The target was the HTH gntR-type domain of the gluconate operon transcriptional repressor from Bacillus licheniformis.

Target sequence: ASTGVRVACELRMRIISGLIESGTILSENKLAAEFSVSRSPIREALKILASEKIIRLERMGAVVIGL

Starting antibody Fv, numbered sequentially along each chain: VH: QVQLVQSGAEVKKPGSSVKVSCKASGYTFTDYYMHWVRQAPGQGLEWMGEIDPEDGYTDYNQRFKGRVTITADESTSTAYMELSSLRSEDTAVYYCARALGEDTPIPGIWGQGTLVTVSS VL: DIVMTQTPLSLSVTPGQPASISCRSSQSLLNSFGENLLHWYLQKPGQSPQLLIYEASNRASGVPDRFSGSGSGTDFTLKISRVEAEDVGVYYCMQSRQTPRTFGQGTKLEIK

All structures and binding effects described here were predicted by a model, and none was measured.

The first mutant changed heavy-chain Pro105 to Val and light-chain Leu37 to Met. Both original residues lay against target Ser36, and the proline also met Val37. The pair greatly improved predicted binding, making this mutant the incumbent, the design on which further substitutions were made. Val105 shifted to target Ser38, Met37 stayed on target Ser36, and light-chain Arg97 added a hydrogen bond to that serine. The fit around this target loop probably improved, though neither substitution was tested alone.

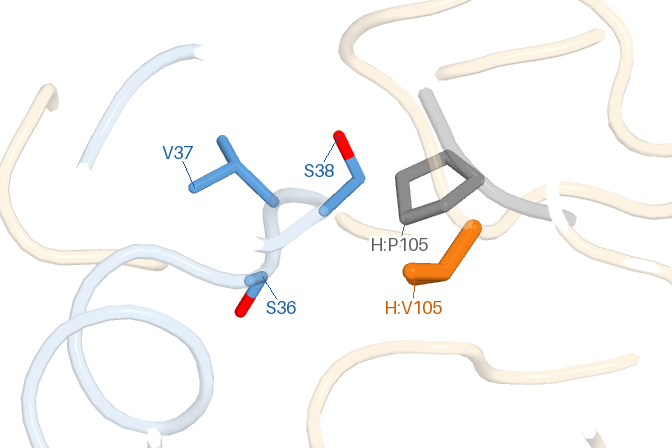
Heavy-chain Pro105 to Val, with the old side chain gray, the new one orange and target Ser36, Val37 and Ser38 blue. Here and below, any dashes link polar atoms that lie close in one sampled model; the text follows the consensus of the predictions, so the two can differ.

Heavy-chain Tyr57 to Val removed a ring that rested on target Asn29 and Arg39. When introduced into the incumbent, it had little effect on modelled binding and was not kept. Valine reached only Arg39, suggesting that the Asn29 contact was dispensable.

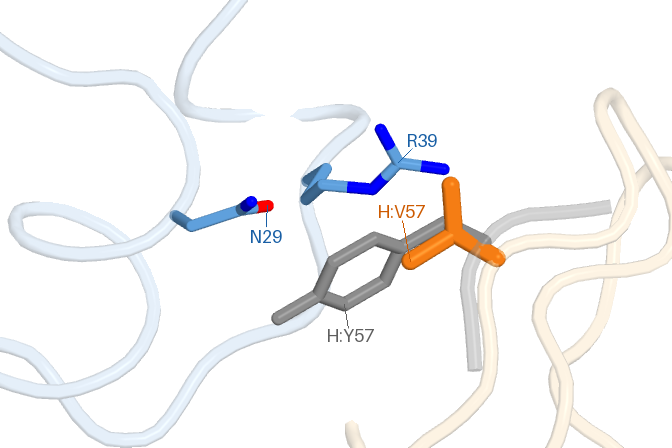
Heavy-chain Tyr57 to Val beside target Asn29 and Arg39.

Heavy-chain Tyr33 to Glu came with light-chain Ser32 to Gly. The tyrosine had touched target Ser38 and hydrogen-bonded to the Arg39 backbone, while the serine had bonded to target Glu34 and touched Phe35. This mutant was predicted to perform on par with the incumbent, which stayed. Glu33 still met target Ser38 and Gly32 bonded backbone to backbone with target Glu34, perhaps offsetting the losses.

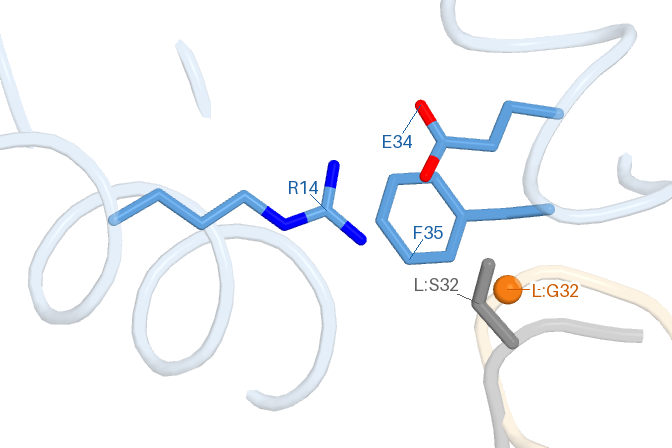
Light-chain Ser32 to Gly with target Arg14, Glu34 and Phe35.

The next mutant combined heavy-chain Asp52 to Gln with light-chain Phe33 to Glu. The aspartate had formed salt bridges with target Arg39 and Arg43, and the phenylalanine had covered target Arg6, Val7 and Phe35. Computed binding worsened greatly. Gln52 hydrogen-bonded to target Arg39, Glu33 retained only target Phe35, and light-chain Glu35 lost its salt bridge to target Arg6. A carboxylate probably suited this largely nonpolar patch poorly, although either substitution could have contributed.

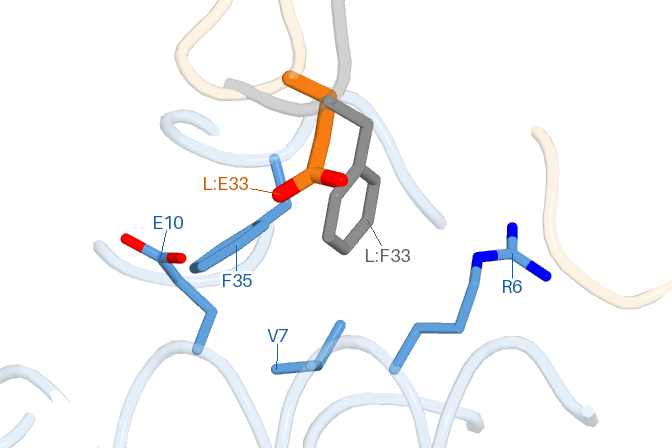
Light-chain Phe33 to Glu with target Arg6, Val7, Glu10 and Phe35.

Light-chain Asn31 to Phe replaced an amide that hydrogen-bonded to the backbone of target Phe35. Once introduced, it severely impaired predicted binding. The ring contacted target Phe35, Ser36 and Val37, but the original bond vanished, as did those from light-chain Ser32 to target Glu34 and heavy-chain Asp103 to target Thr3. The added bulk apparently disturbed these polar contacts.

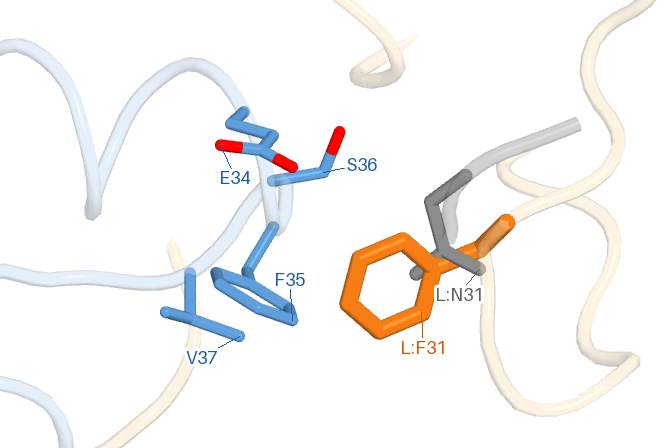
Light-chain Asn31 to Phe with target Glu34 through Val37.

Heavy-chain Asp103 to Tyr altered a residue that hydrogen-bonded to target Thr3, touched Pro41 and paired with the Ser38 backbone. Against the target, the modelled mutant performed worse than the incumbent. Tyrosine kept the backbone pairing, reached target Ser40 and bonded to Glu44, but these gains seemingly could not replace the lost Thr3 bond or the negative charge.

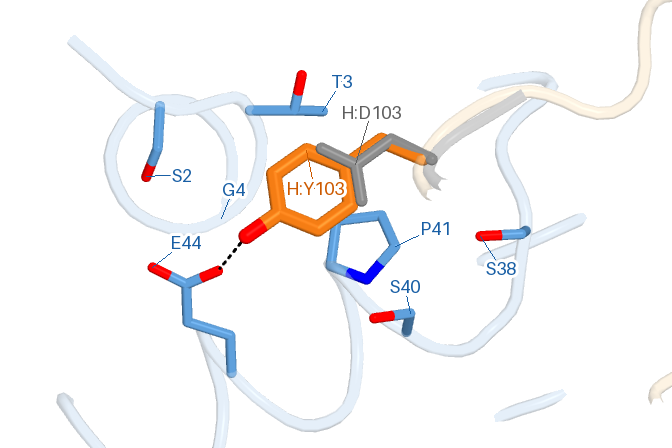
Heavy-chain Asp103 to Tyr with target Thr3, Ser38, Ser40, Pro41 and Glu44.

Heavy-chain Tyr57 to His and Val105 to Thr changed the residues lying on target Asn29 and Arg39, and on Ser38, respectively. Together they left expected binding about the same and were not retained. His57 kept only target Arg39, and Thr105 merely grazed target Val37 and Ser38. A new salt bridge from heavy-chain Glu54 to target Arg43 may have compensated.

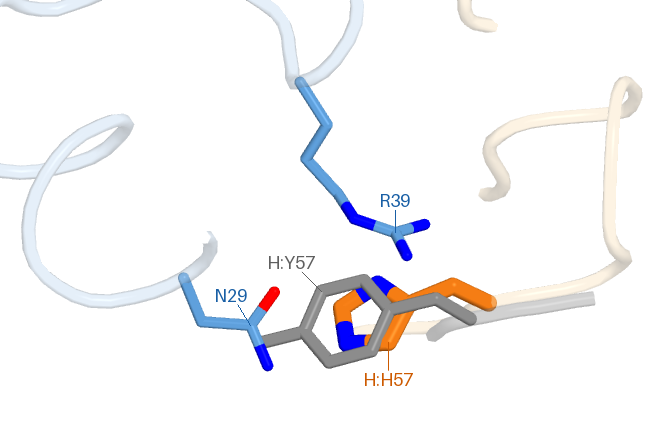
Heavy-chain Tyr57 to His beside target Asn29 and Arg39.

Heavy-chain Tyr33 to Gln was paired with heavy-chain Asp55 to Trp. The tyrosine had engaged target Ser38 and the Arg39 backbone, and the aspartate had formed salt bridges with target Arg39 and Arg43. In this binder, the pair impaired predicted binding. Gln33 touched target Ser38 and Trp55 leaned on target Arg43, while heavy-chain Asp52 also lost its bridge to target Arg39. Depriving that arginine of both acidic partners was a plausible cause.

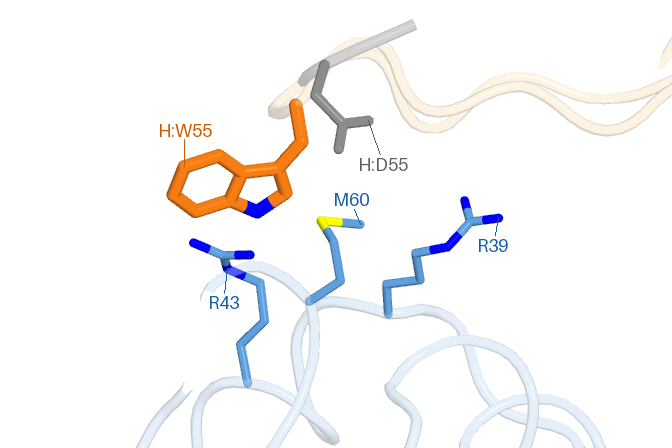
Heavy-chain Asp55 to Trp with target Arg39, Arg43 and Met60.

Light-chain Asn31 to Ser and Phe33 to Leu shrank two residues, one bonded to the target Phe35 backbone and the other covering target Arg6, Val7 and Phe35. The mutant was predicted to perform slightly better and became the incumbent. Ser31 only brushed the target, while Leu33 kept all three contacts and added a backbone hydrogen bond to target Arg6. The smaller pair may have let the loop settle more favorably.

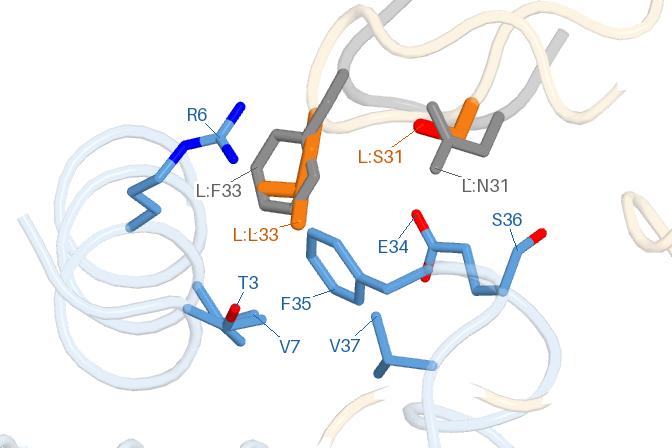
Light-chain Asn31 to Ser and Phe33 to Leu with target Arg6, Val7, Phe35 and Ser36.

Next came heavy-chain Tyr33 to Leu and Thr104 to Ser. The tyrosine had contacted target Ser38 and the Arg39 backbone, whereas the threonine had scarcely reached Ser38. The pair left computed binding essentially alone, and the incumbent stood. Leucine kept the Ser38 contact without the backbone bond, and serine remained peripheral, suggesting that the bond was not essential.

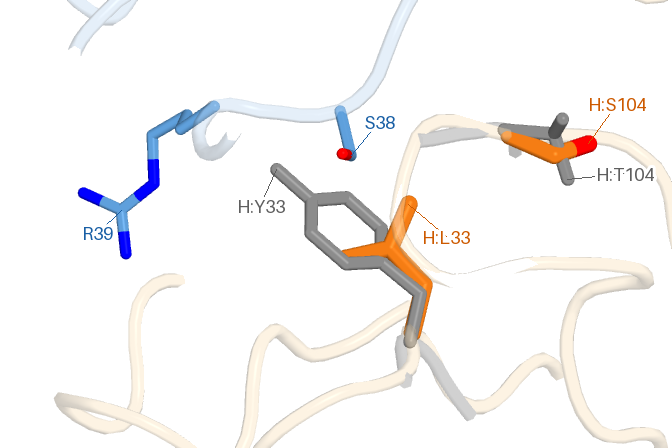
Heavy-chain Tyr33 to Leu and Thr104 to Ser with target Ser38 and Arg39.

Heavy-chain Asp52 to Trp and Glu102 to Ser replaced two acids, the first salt-bridged to target Arg39 and the second bonded through its backbone to target Ser38. Introducing them had no clear effect on predicted binding, and neither was kept. Tryptophan lay against Arg39 and serine preserved the backbone bond. Heavy-chain Asp55, still paired with that arginine, may have supplied enough charge.

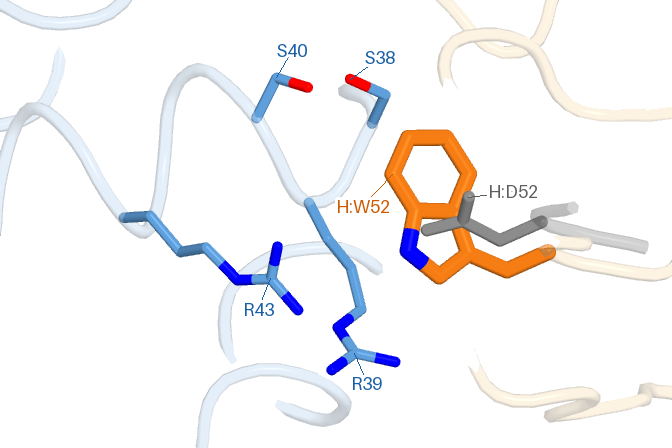
Heavy-chain Asp52 to Trp with target Ser38, Arg39, Ser40 and Arg43.

Light-chain Leu33 to Met lengthened the side chain resting on target Arg6, Val7 and Phe35. In the model, this mutant bound worse than the incumbent. Methionine made the same contacts, including the backbone bond to Arg6, so they did not explain the decline.

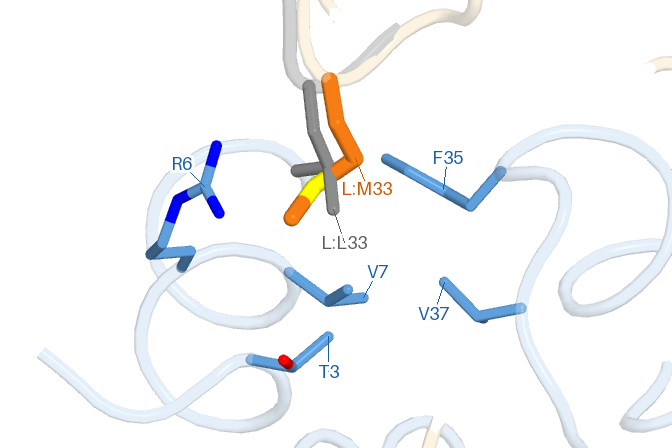
Light-chain Leu33 to Met with target Thr3, Arg6, Val7, Phe35 and Val37.

Heavy-chain Tyr33 to Asp and Glu102 to Ala changed the ring beside target Ser38 and Arg39 and a residue whose backbone bonded to Ser38. Expected binding hardly moved, so the incumbent remained. Asp33 made only marginal contact, while Ala102 kept the bond, consistent with that position acting through its main chain.

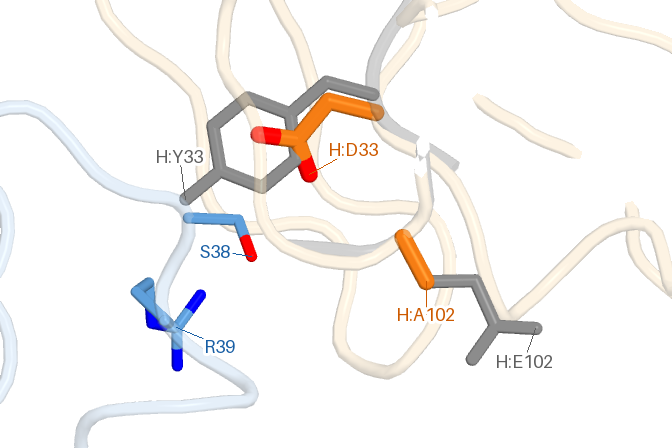
Heavy-chain Tyr33 to Asp and Glu102 to Ala with target Ser38 and Arg39.

Heavy-chain Thr104 to Ser, now alone, trimmed a residue that just skimmed target Ser38. When introduced, it slightly improved predicted binding and was carried forward. Serine touched Ser38 just as lightly, leaving the small gain unexplained by contacts.

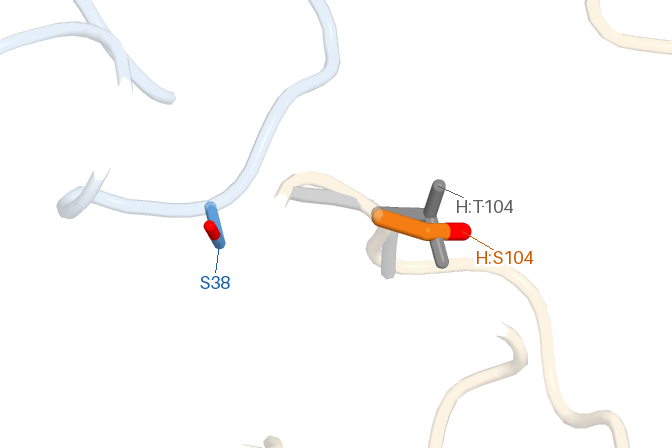
Heavy-chain Thr104 to Ser beside target Ser38.

Heavy-chain Asp103 to Met and Ser104 to Leu followed. The aspartate had engaged target Thr3, Pro41 and the Ser38 backbone, with the serine at the edge of Ser38. The mutant was predicted to perform far worse than the incumbent. Met103 kept target Pro41 and Ser38 but lost Thr3 entirely, and Leu104 found no stable partner. Both the lost hydrogen bond and the extra bulk could have mattered.

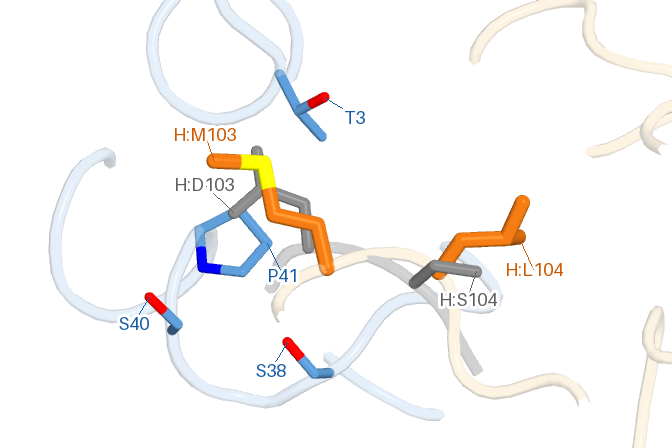
Heavy-chain Asp103 to Met and Ser104 to Leu with target Thr3, Ser38, Ser40 and Pro41.

Heavy-chain Asp103 to Val and Ser104 to Gln started from those same contacts with target Thr3, Ser38 and Pro41. This pair worsened computed binding. Val103 touched all three and target Val37, while Gln104 made no lasting contact. Like tyrosine and methionine, valine lacked the charge and the Thr3 hydrogen bond, a likely shared cost.

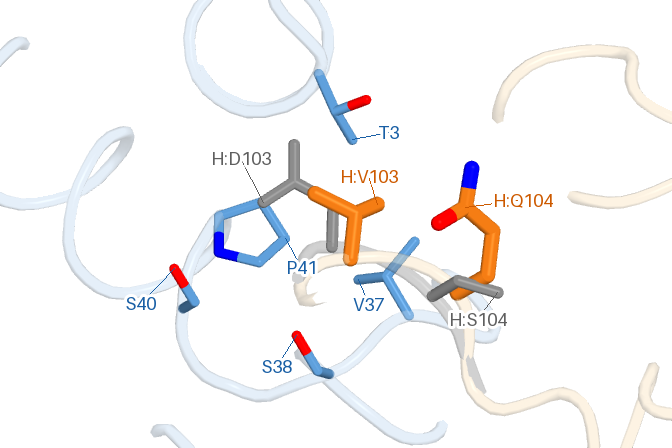
Heavy-chain Asp103 to Val and Ser104 to Gln with target Thr3, Val37, Ser38, Ser40 and Pro41.

The best design carried heavy-chain Thr104 to Ser and Pro105 to Val, with light-chain Asn31 to Ser, Phe33 to Leu and Leu37 to Met. It was predicted to bind far better than the start, with a confidently modelled interface.

Final sequence: VH: QVQLVQSGAEVKKPGSSVKVSCKASGYTFTDYYMHWVRQAPGQGLEWMGEIDPEDGYTDYNQRFKGRVTITADESTSTAYMELSSLRSEDTAVYYCARALGEDSVIPGIWGQGTLVTVSS VL: DIVMTQTPLSLSVTPGQPASISCRSSQSLLSSLGENMLHWYLQKPGQSPQLLIYEASNRASGVPDRFSGSGSGTDFTLKISRVEAEDVGVYYCMQSRQTPRTFGQGTKLEIK

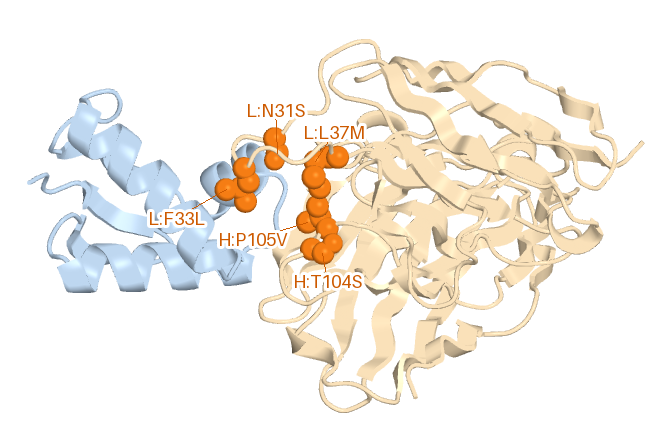
The final complex, with the target pale blue, the binder pale orange and the side chains that differ from the start as orange spheres.

Overall, the predictions favored a close fit around the target's Ser36 to Ser38 loop, where heavy-chain Val105 and light-chain Met37 together gave the largest gain. They favored heavy-chain Asp103 bonded to target Thr3, a small residue at heavy-chain 104, and at least one acid at heavy-chain 52 or 55 facing target Arg39. On the light chain, they preferred a small polar residue at 31 and leucine or phenylalanine at 33, over target Arg6, Val7 and Phe35. Heavy-chain 33, 57 and 102 tolerated varied side chains. The changes to avoid were a bulky ring at light-chain 31, methionine at light-chain 33 and loss of heavy-chain Asp103. Judging only from paired substitutions, an acid at light-chain 33 and tryptophan at heavy-chain 55 also looked unfavorable.